# Shaping a minibinder for a Pseudomonas acyl carrier protein

Our target is an acyl carrier protein from Pseudomonas. Its binding site is a mostly helical surface, where hydrophobic side chains lie among acidic ones.

Here is the target: MLTQTCPTFSAGELSRWLATRIADYVNLPLDAIEPDVPLSEYGLDSVYALTLVGEVGTHLGMAVDPTVIWDFPTLRTLAQALASNAGSC

And here is our starting binder, 94 residues long: SAEMRRRIRALAERYKAEYARAQTETEAIMLYVVVVLLEAYLNEEEGDRLLSEAIERVRRHIRAARRAGDRRRERRLRRHLDALRDQREERRRQ

A model of the two together, with the target as the first chain:
């Protein structure tokens, strides 16, 4: 099997990227997306949240468990979880 | 929007392929739930049926996890159940 190199992304980098996408999805300015507010409070439903996680996987070239959104429902916790998954590649 | 629906469709197809290759029951159930959520969103005519069927299947798995005393598995399955029920309620309000 060929050795693979995956990009390493910090939780801060993922948080910024996610916040930008979330703000676009829910029609809010970026600075209205706070790290500890549950994403459902912005009106981000499960289908859009799953799409967001899928975009992380596609955009960043990393494998992502699509259900992290249910275990980690805030921007901070979701970004930390995604960063941990990317680091294990 | 039409672009968002295209993205959701592409994602559904990706997870269907992953579901066909799932190697554990835990992975298979998770992927099944994800596929149902996406497909029900895309299919206005059969979405309620798909969600109701998935809700019943997940409830059976919850009962099995309870009988086995597997609290971590039960908690995970309940989150799957909540996601399915929430989407069905959202559909019914529309």
């Amino acid at each position: 099997m060929l050795t693979q190199t995956c990009p390493t992304f910090s939780a801060g980098e993922l948080s910024r990227w996610l916040a930008t996408r979330i703000a676009d999805y829910v029609n809010l300015p970026l600075d209205a997306i706070e790290p500890d507010v549950p994403l459902s409070e912005y009106g981000l439903d499960s289908v859009y949240a799953l799409t967001l996680v899928g975009e992380v996987g596609t955009h960043l070239g990393m494998a992502v468990d699509p259900t992290v959104i249910w275990d980690f429902p805030t921007l901070r916790t979701l970004a930390q979880a995604l960063a941990s998954n990317a680091g294990s590649c | 929007s039409a672009e968002m629906r295209r993205r959701i469709r592409a994602l559904a197809e990706r997870y269907k392929a992953e579901y066909a290759r799932a190697q554990t029951e835990t992975e298979a159930i998770m992927l099944y739930v994800v596929v149902v959520l996406l497909e029900a969103y895309l299919n206005e005519e059969e979405g309620d049926r798909l969600l109701s069927e998935a809700i019943e299947r997940v409830r059976r798995h919850i009962r099995a996890a309870r009988r086995a005393g597997d609290r971590r598995r039960e908690r995970r399955l309940r989150r799957h159940l909540d996601a399915l029920r929430d989407q069905r309620e959202e559909r019914r309000r529309q």

Binder helices 1 and 2 cover target Val47, Leu50, Thr51 and Pro66, while helix 4 meets target Trp70 and Asp71. All structures and binding outcomes here are computed, not measured. Each variant edits the best binder so far, which we call the parent.

## 1. Tyr41 to Leu

When Tyr41 to Leu is introduced into the parent, predicted binding declines. On helix 2, the tyrosine rests against target Val47; with leucine, the complex cannot be modelled reliably. The larger ring may help seat the binder, and we keep it.

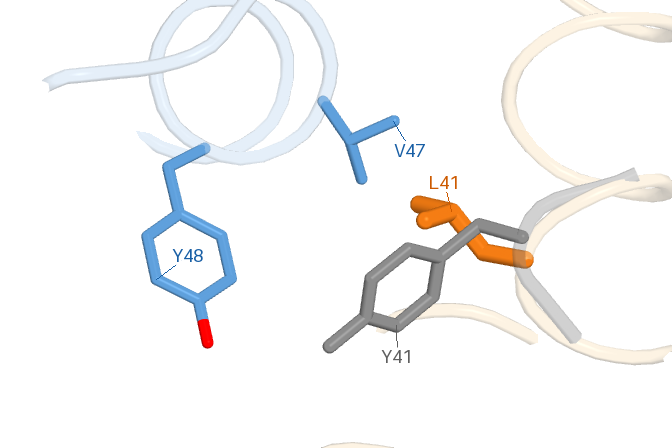
Tyr41 to Leu, overlaid on the parent's pose, with the old side chain gray, the new orange, and target Val47 and Tyr48 blue. Here and below, any dashes link polar atoms that lie close in one sampled model; some don't hold up in repeat predictions, and the text doesn't count them.

## 2. Arg7 to Glu, Met30 to Asp, Leu37 to Ile, Gln87 to Glu

If the binder takes on Arg7 to Glu, Met30 to Asp, Leu37 to Ile and Gln87 to Glu, its predicted engagement is enhanced. Ile37 adds target Ser46 to its contacts, and binder Arg76 reaches target Asp65 and Thr67. Such gains may outweigh position 7 losing its salt bridge to target Glu55, though we cannot credit any single edit. This becomes the parent.

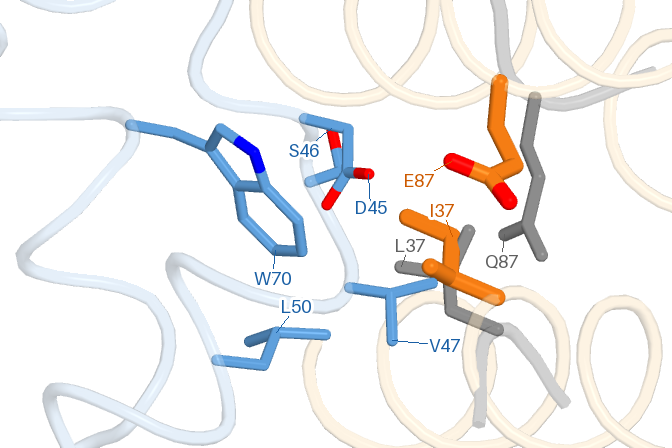
Leu37 to Ile and Gln87 to Glu, with target Asp45, Ser46, Val47, Leu50 and Trp70.

## 3. His80 to Lys

Under His80 to Lys, computed affinity moves sharply upward. On helix 4, histidine touches target Thr67 and Trp70, while lysine retains only Trp70. The contacts don't explain the gain, though positive charge may suit this acidic neighborhood. We carry Lys80 forward.

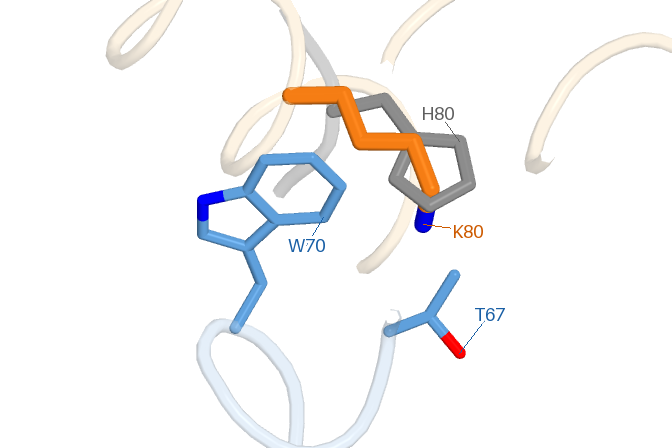
His80 to Lys, beside target Thr67 and Trp70.

## 4. Leu31 to Pro

Leu31 to Pro yields what is predicted to be a much looser binder. Leucine only grazes target Pro66, and proline makes no lasting contact. Since proline lacks a backbone amide hydrogen, it probably disrupts helix 2. The parent stays.

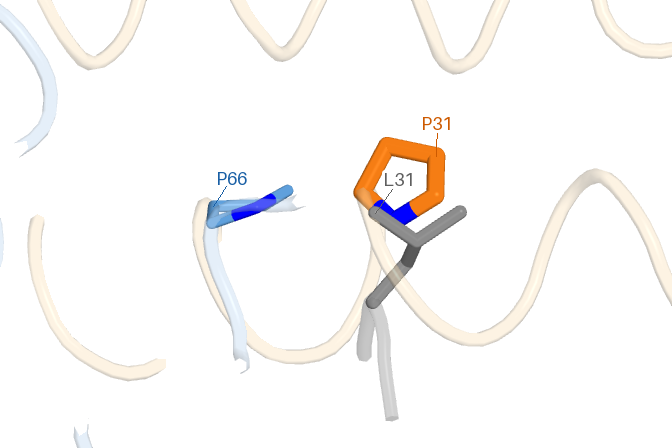
Leu31 to Pro, near target Pro66.

## 5. Leu31 to Gln

When we introduce Leu31 to Gln, modelled binding declines. Glutamine brushes target Pro66 just as leucine does, so that contact offers no explanation. Perhaps a hydrophobic residue here supports the binder's own fold. We keep leucine.

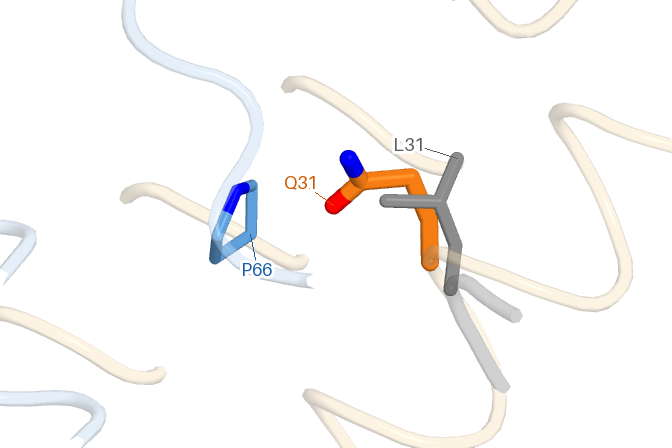
Leu31 to Gln, near target Pro66.

## 6. Ile8 to Met, Leu11 to Ile, Glu87 to Arg

If the binder takes on Ile8 to Met, Leu11 to Ile and Glu87 to Arg, its engagement is expected to be impaired. Met8 adds target Tyr48, and Arg87 pairs with target Asp45. However, position 11 loses target Leu50, and binder Arg79 leaves target Trp70. That lost packing may matter more, and we keep the parent.

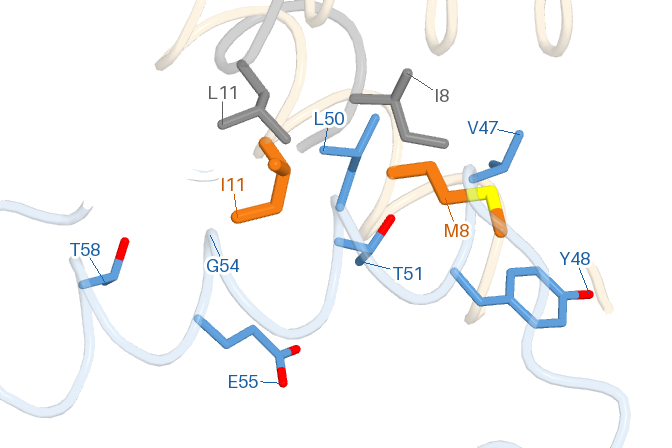
Leu11 to Ile and Ile8 to Met, with target residues including Val47, Tyr48, Leu50 and Thr51.

## 7. Tyr41 to Met

Under Tyr41 to Met, predicted affinity drops steeply. Tyrosine's contact with target Val47 again gives way to an uncertain binding arrangement. Neither leucine nor methionine substitutes, suggesting that hydrophobicity alone is insufficient. Tyrosine stays.

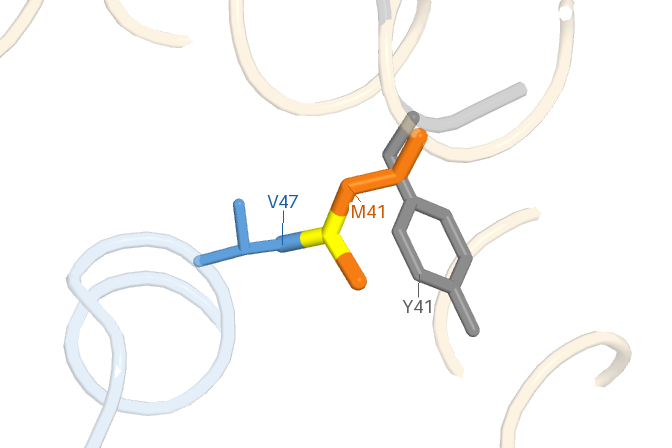
Tyr41 to Met, beside target Val47.

## 8. Glu90 to Arg

Glu90 to Arg, applied to the parent, yields a tighter predicted binder. The helix 4 glutamate has no stable target partner, whereas arginine lies against target Asp45. Reversing the charge beside that acid plausibly helps, even without a salt bridge. We adopt Arg90.

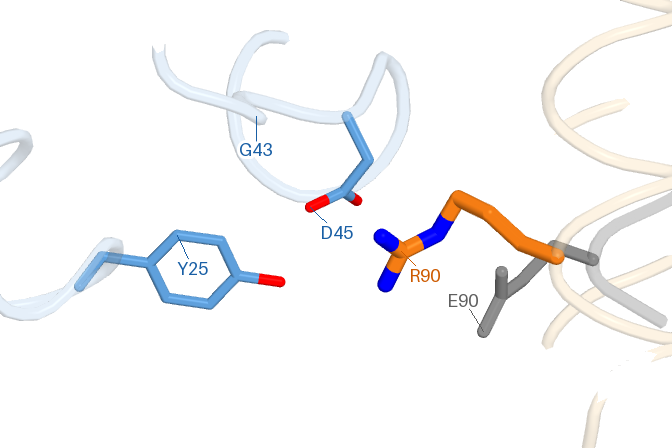
Glu90 to Arg, with target Tyr25, Gly43 and Asp45.

## 9. Arg76 to Tyr

When Arg76 to Tyr enters the parent, computed binding declines sharply. This helix 4 arginine forms a salt bridge with target Asp71, while neutral tyrosine finds no consistent contact. Losing that attraction is a likely cause, and we retain arginine.

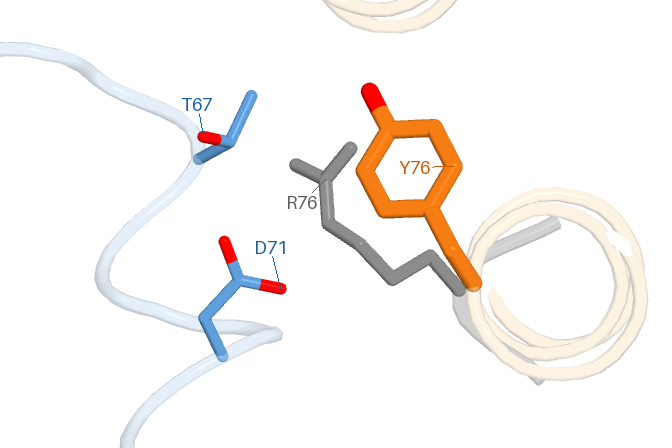
Arg76 to Tyr, with target Thr67 and Asp71.

## 10. Glu3 to Ala

If the binder takes on Glu3 to Ala, its predicted engagement is essentially preserved. Neither side chain holds onto the target from this early position in helix 1. The parent is unchanged.

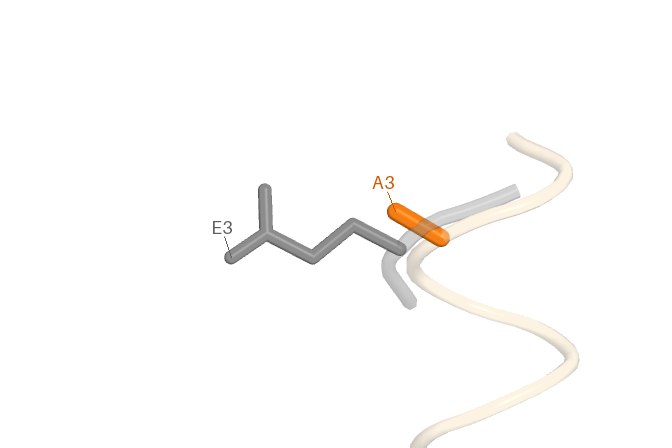
Glu3 to Ala, with no target residue near enough to draw.

## 11. Leu11 to Asn, Arg14 to Met, Val34 to Phe

Under Leu11 to Asn, Arg14 to Met and Val34 to Phe, modelled affinity falls a long way. Asn11 hydrogen-bonds to the backbone of target Thr51 but gives up target Leu50, and position 14 remains peripheral. Phe34 keeps valine's partners, yet binder Val33 and Ile37 lose target Trp70. Crowding by the ring or polarity at position 11 could be responsible. We discard all three.

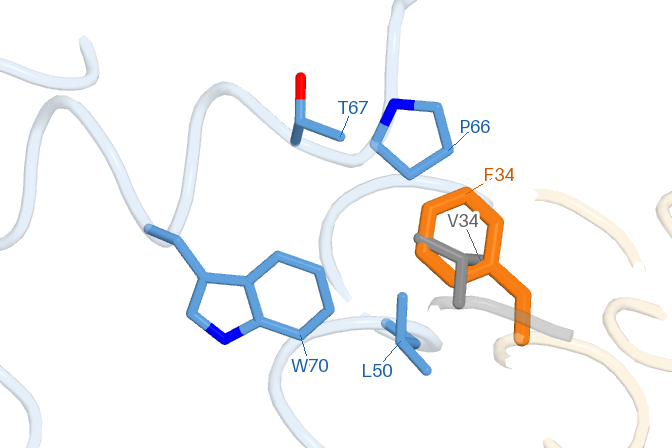
Val34 to Phe, with target Leu50, Pro66, Thr67 and Trp70.

## 12. Glu3 to Ala, Met4 to Arg, Lys80 to Arg

Glu3 to Ala, Met4 to Arg and Lys80 to Arg together yield tighter predicted binding. Position 3 stays off the interface, and position 4 still meets target Tyr48. Arg80 keeps target Trp70, adding a hydrogen bond to target Thr67 and a salt bridge to target Asp71, which binder Arg76 releases. Arginine's broad, charged tip plausibly helps, although that edit isn't isolated. All three go forward.

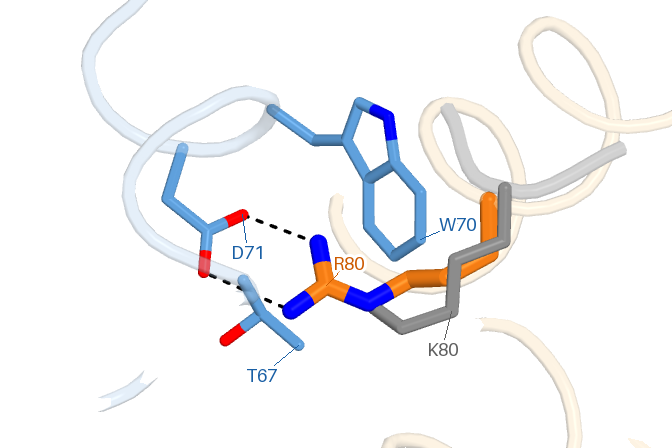
Lys80 to Arg, with target Thr67, Trp70 and Asp71.

## 13. Arg80 to Tyr

When Arg80 to Tyr is introduced, predicted binding declines greatly. Tyrosine touches target Thr67 and Trp70 but loses arginine's hydrogen bond and salt bridge. Binder Arg76 regains target Asp71 without making up the loss, suggesting that the charge's placement matters. Arg80 stays.

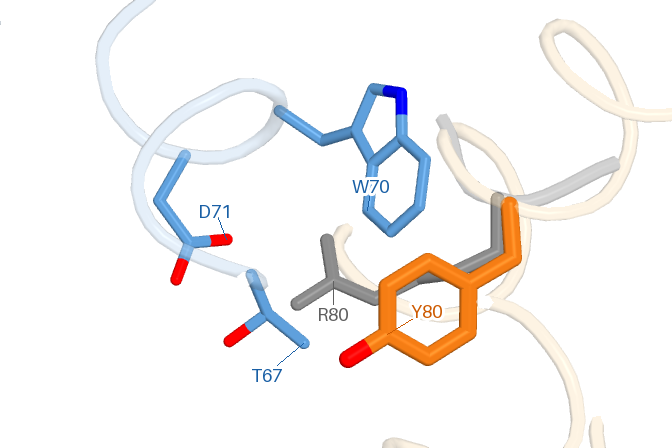
Arg80 to Tyr, with target Thr67, Trp70 and Asp71.

## 14. Arg4 to Ile

If the binder takes on Arg4 to Ile, its engagement is expected to stay about the same. Position 4 lets go of target Tyr48, and binder Glu7 of target Thr51, so these helix 1 contacts appear dispensable. We stay with the parent.

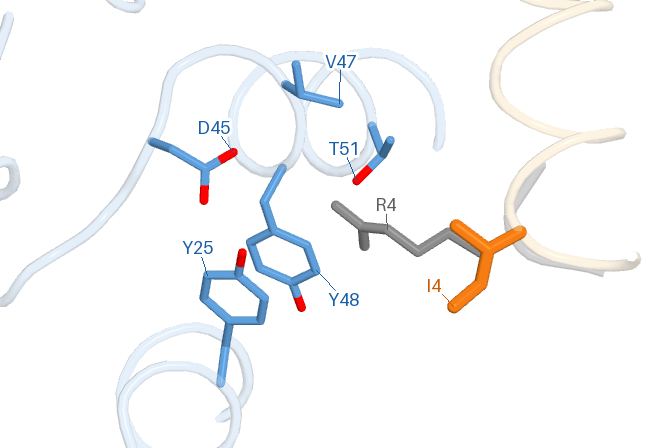
Arg4 to Ile, with target Tyr25, Asp45, Val47, Tyr48 and Thr51.

## 15. Ala83 to Val

Under Ala83 to Val, computed affinity moves downward. Both side chains sit against target Trp70, so the cause is not obvious. Branched valine may fit less comfortably there, or favor helix 4 less than alanine does. We keep alanine.

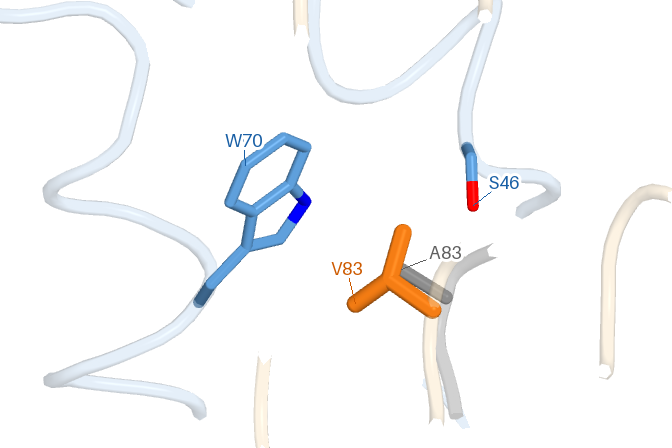
Ala83 to Val, beside target Ser46 and Trp70.

## 16. Val33 to Tyr, Ile37 to Leu, Arg79 to Lys

Val33 to Tyr, Ile37 to Leu and Arg79 to Lys yield a far looser predicted binder. Tyr33 only skims target Trp70, where valine sits snugly, and Leu37 trades target Ser46 for Leu50. Lys79 loses the salt bridge to target Asp71. The damage may center on that Trp70 and Asp71 patch, but we cannot apportion it. The parent stands.

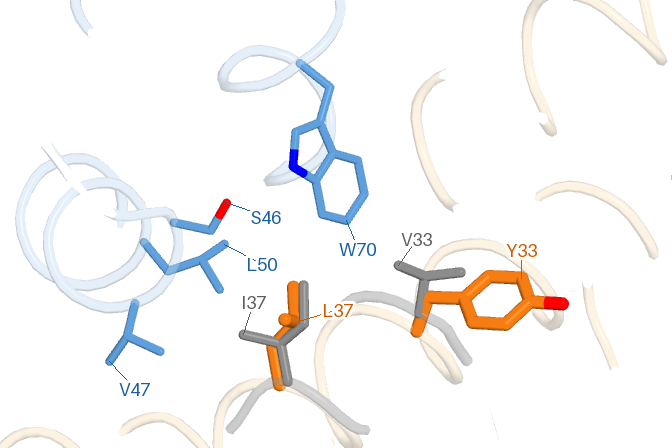
Ile37 to Leu and Val33 to Tyr, with target Ser46, Val47, Leu50 and Trp70.

## 17. Glu7 to Arg, Ile8 to Leu, Ile37 to Leu, Ser52 to Asp

When we introduce Glu7 to Arg, Ile8 to Leu, Ile37 to Leu and Ser52 to Asp, modelled binding declines. Arg7 scarcely reaches target Glu55, Leu8 adds target Thr51, and Asp52 lies off the interface on helix 3. Leu37 loses target Ser46, and binder Arg80 loses its hydrogen bond to target Thr67; either loss might contribute. None of these edits is kept.

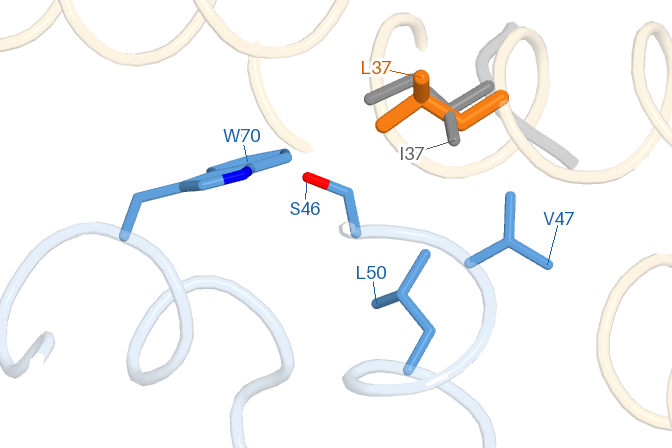
Ile37 to Leu, with target Ser46, Val47, Leu50 and Trp70.

## What this target wants

Our best design is variant 12, with a confidently modelled interface and far better predicted binding than the start. It carries Glu3 to Ala, Met4 to Arg, Arg7 to Glu, Met30 to Asp, Leu37 to Ile, His80 to Arg, Gln87 to Glu and Glu90 to Arg.

Here is its sequence: SAARRREIRALAERYKAEYARAQTETEAIDLYVVVVILEAYLNEEEGDRLLSEAIERVRRHIRAARRAGDRRRERRLRRRLDALRDERERRRRQ

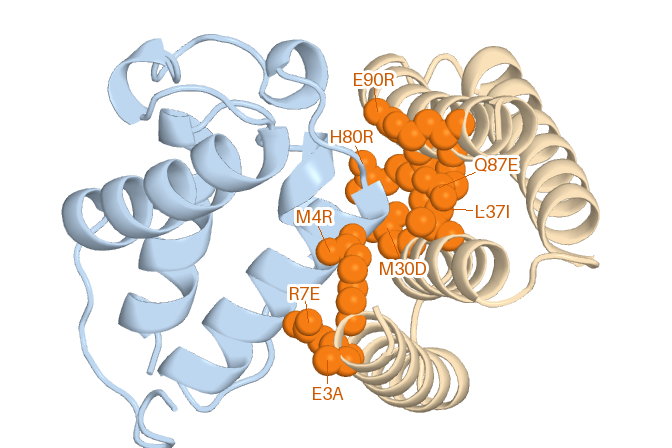
The final complex, with the target pale blue, the binder pale orange, and side chains that differ from the start as orange spheres.

The predictions favor a hydrophobic center. Binder Ile8 and aromatic Tyr41 cover target Val47, while binder Leu11, Val34 and Leu38 cover target Leu50. Around target Trp70, they favor compact side chains: binder Val33, Val34, Ile37 and Ala83, though of these only Ala83 is tested alone.

At the acidic edges, they favor positive charge on helix 4, with binder Arg79 and Arg80 meeting target Asp71, binder Arg76 nearby, and binder Arg90 beside target Asp45. Binder positions 3 and 4 look tolerant.

Finally, the predictions argue against leucine or methionine at binder position 41, proline or glutamine at 31, tyrosine at 76 or 80, and added hydrophobic bulk around target Trp70.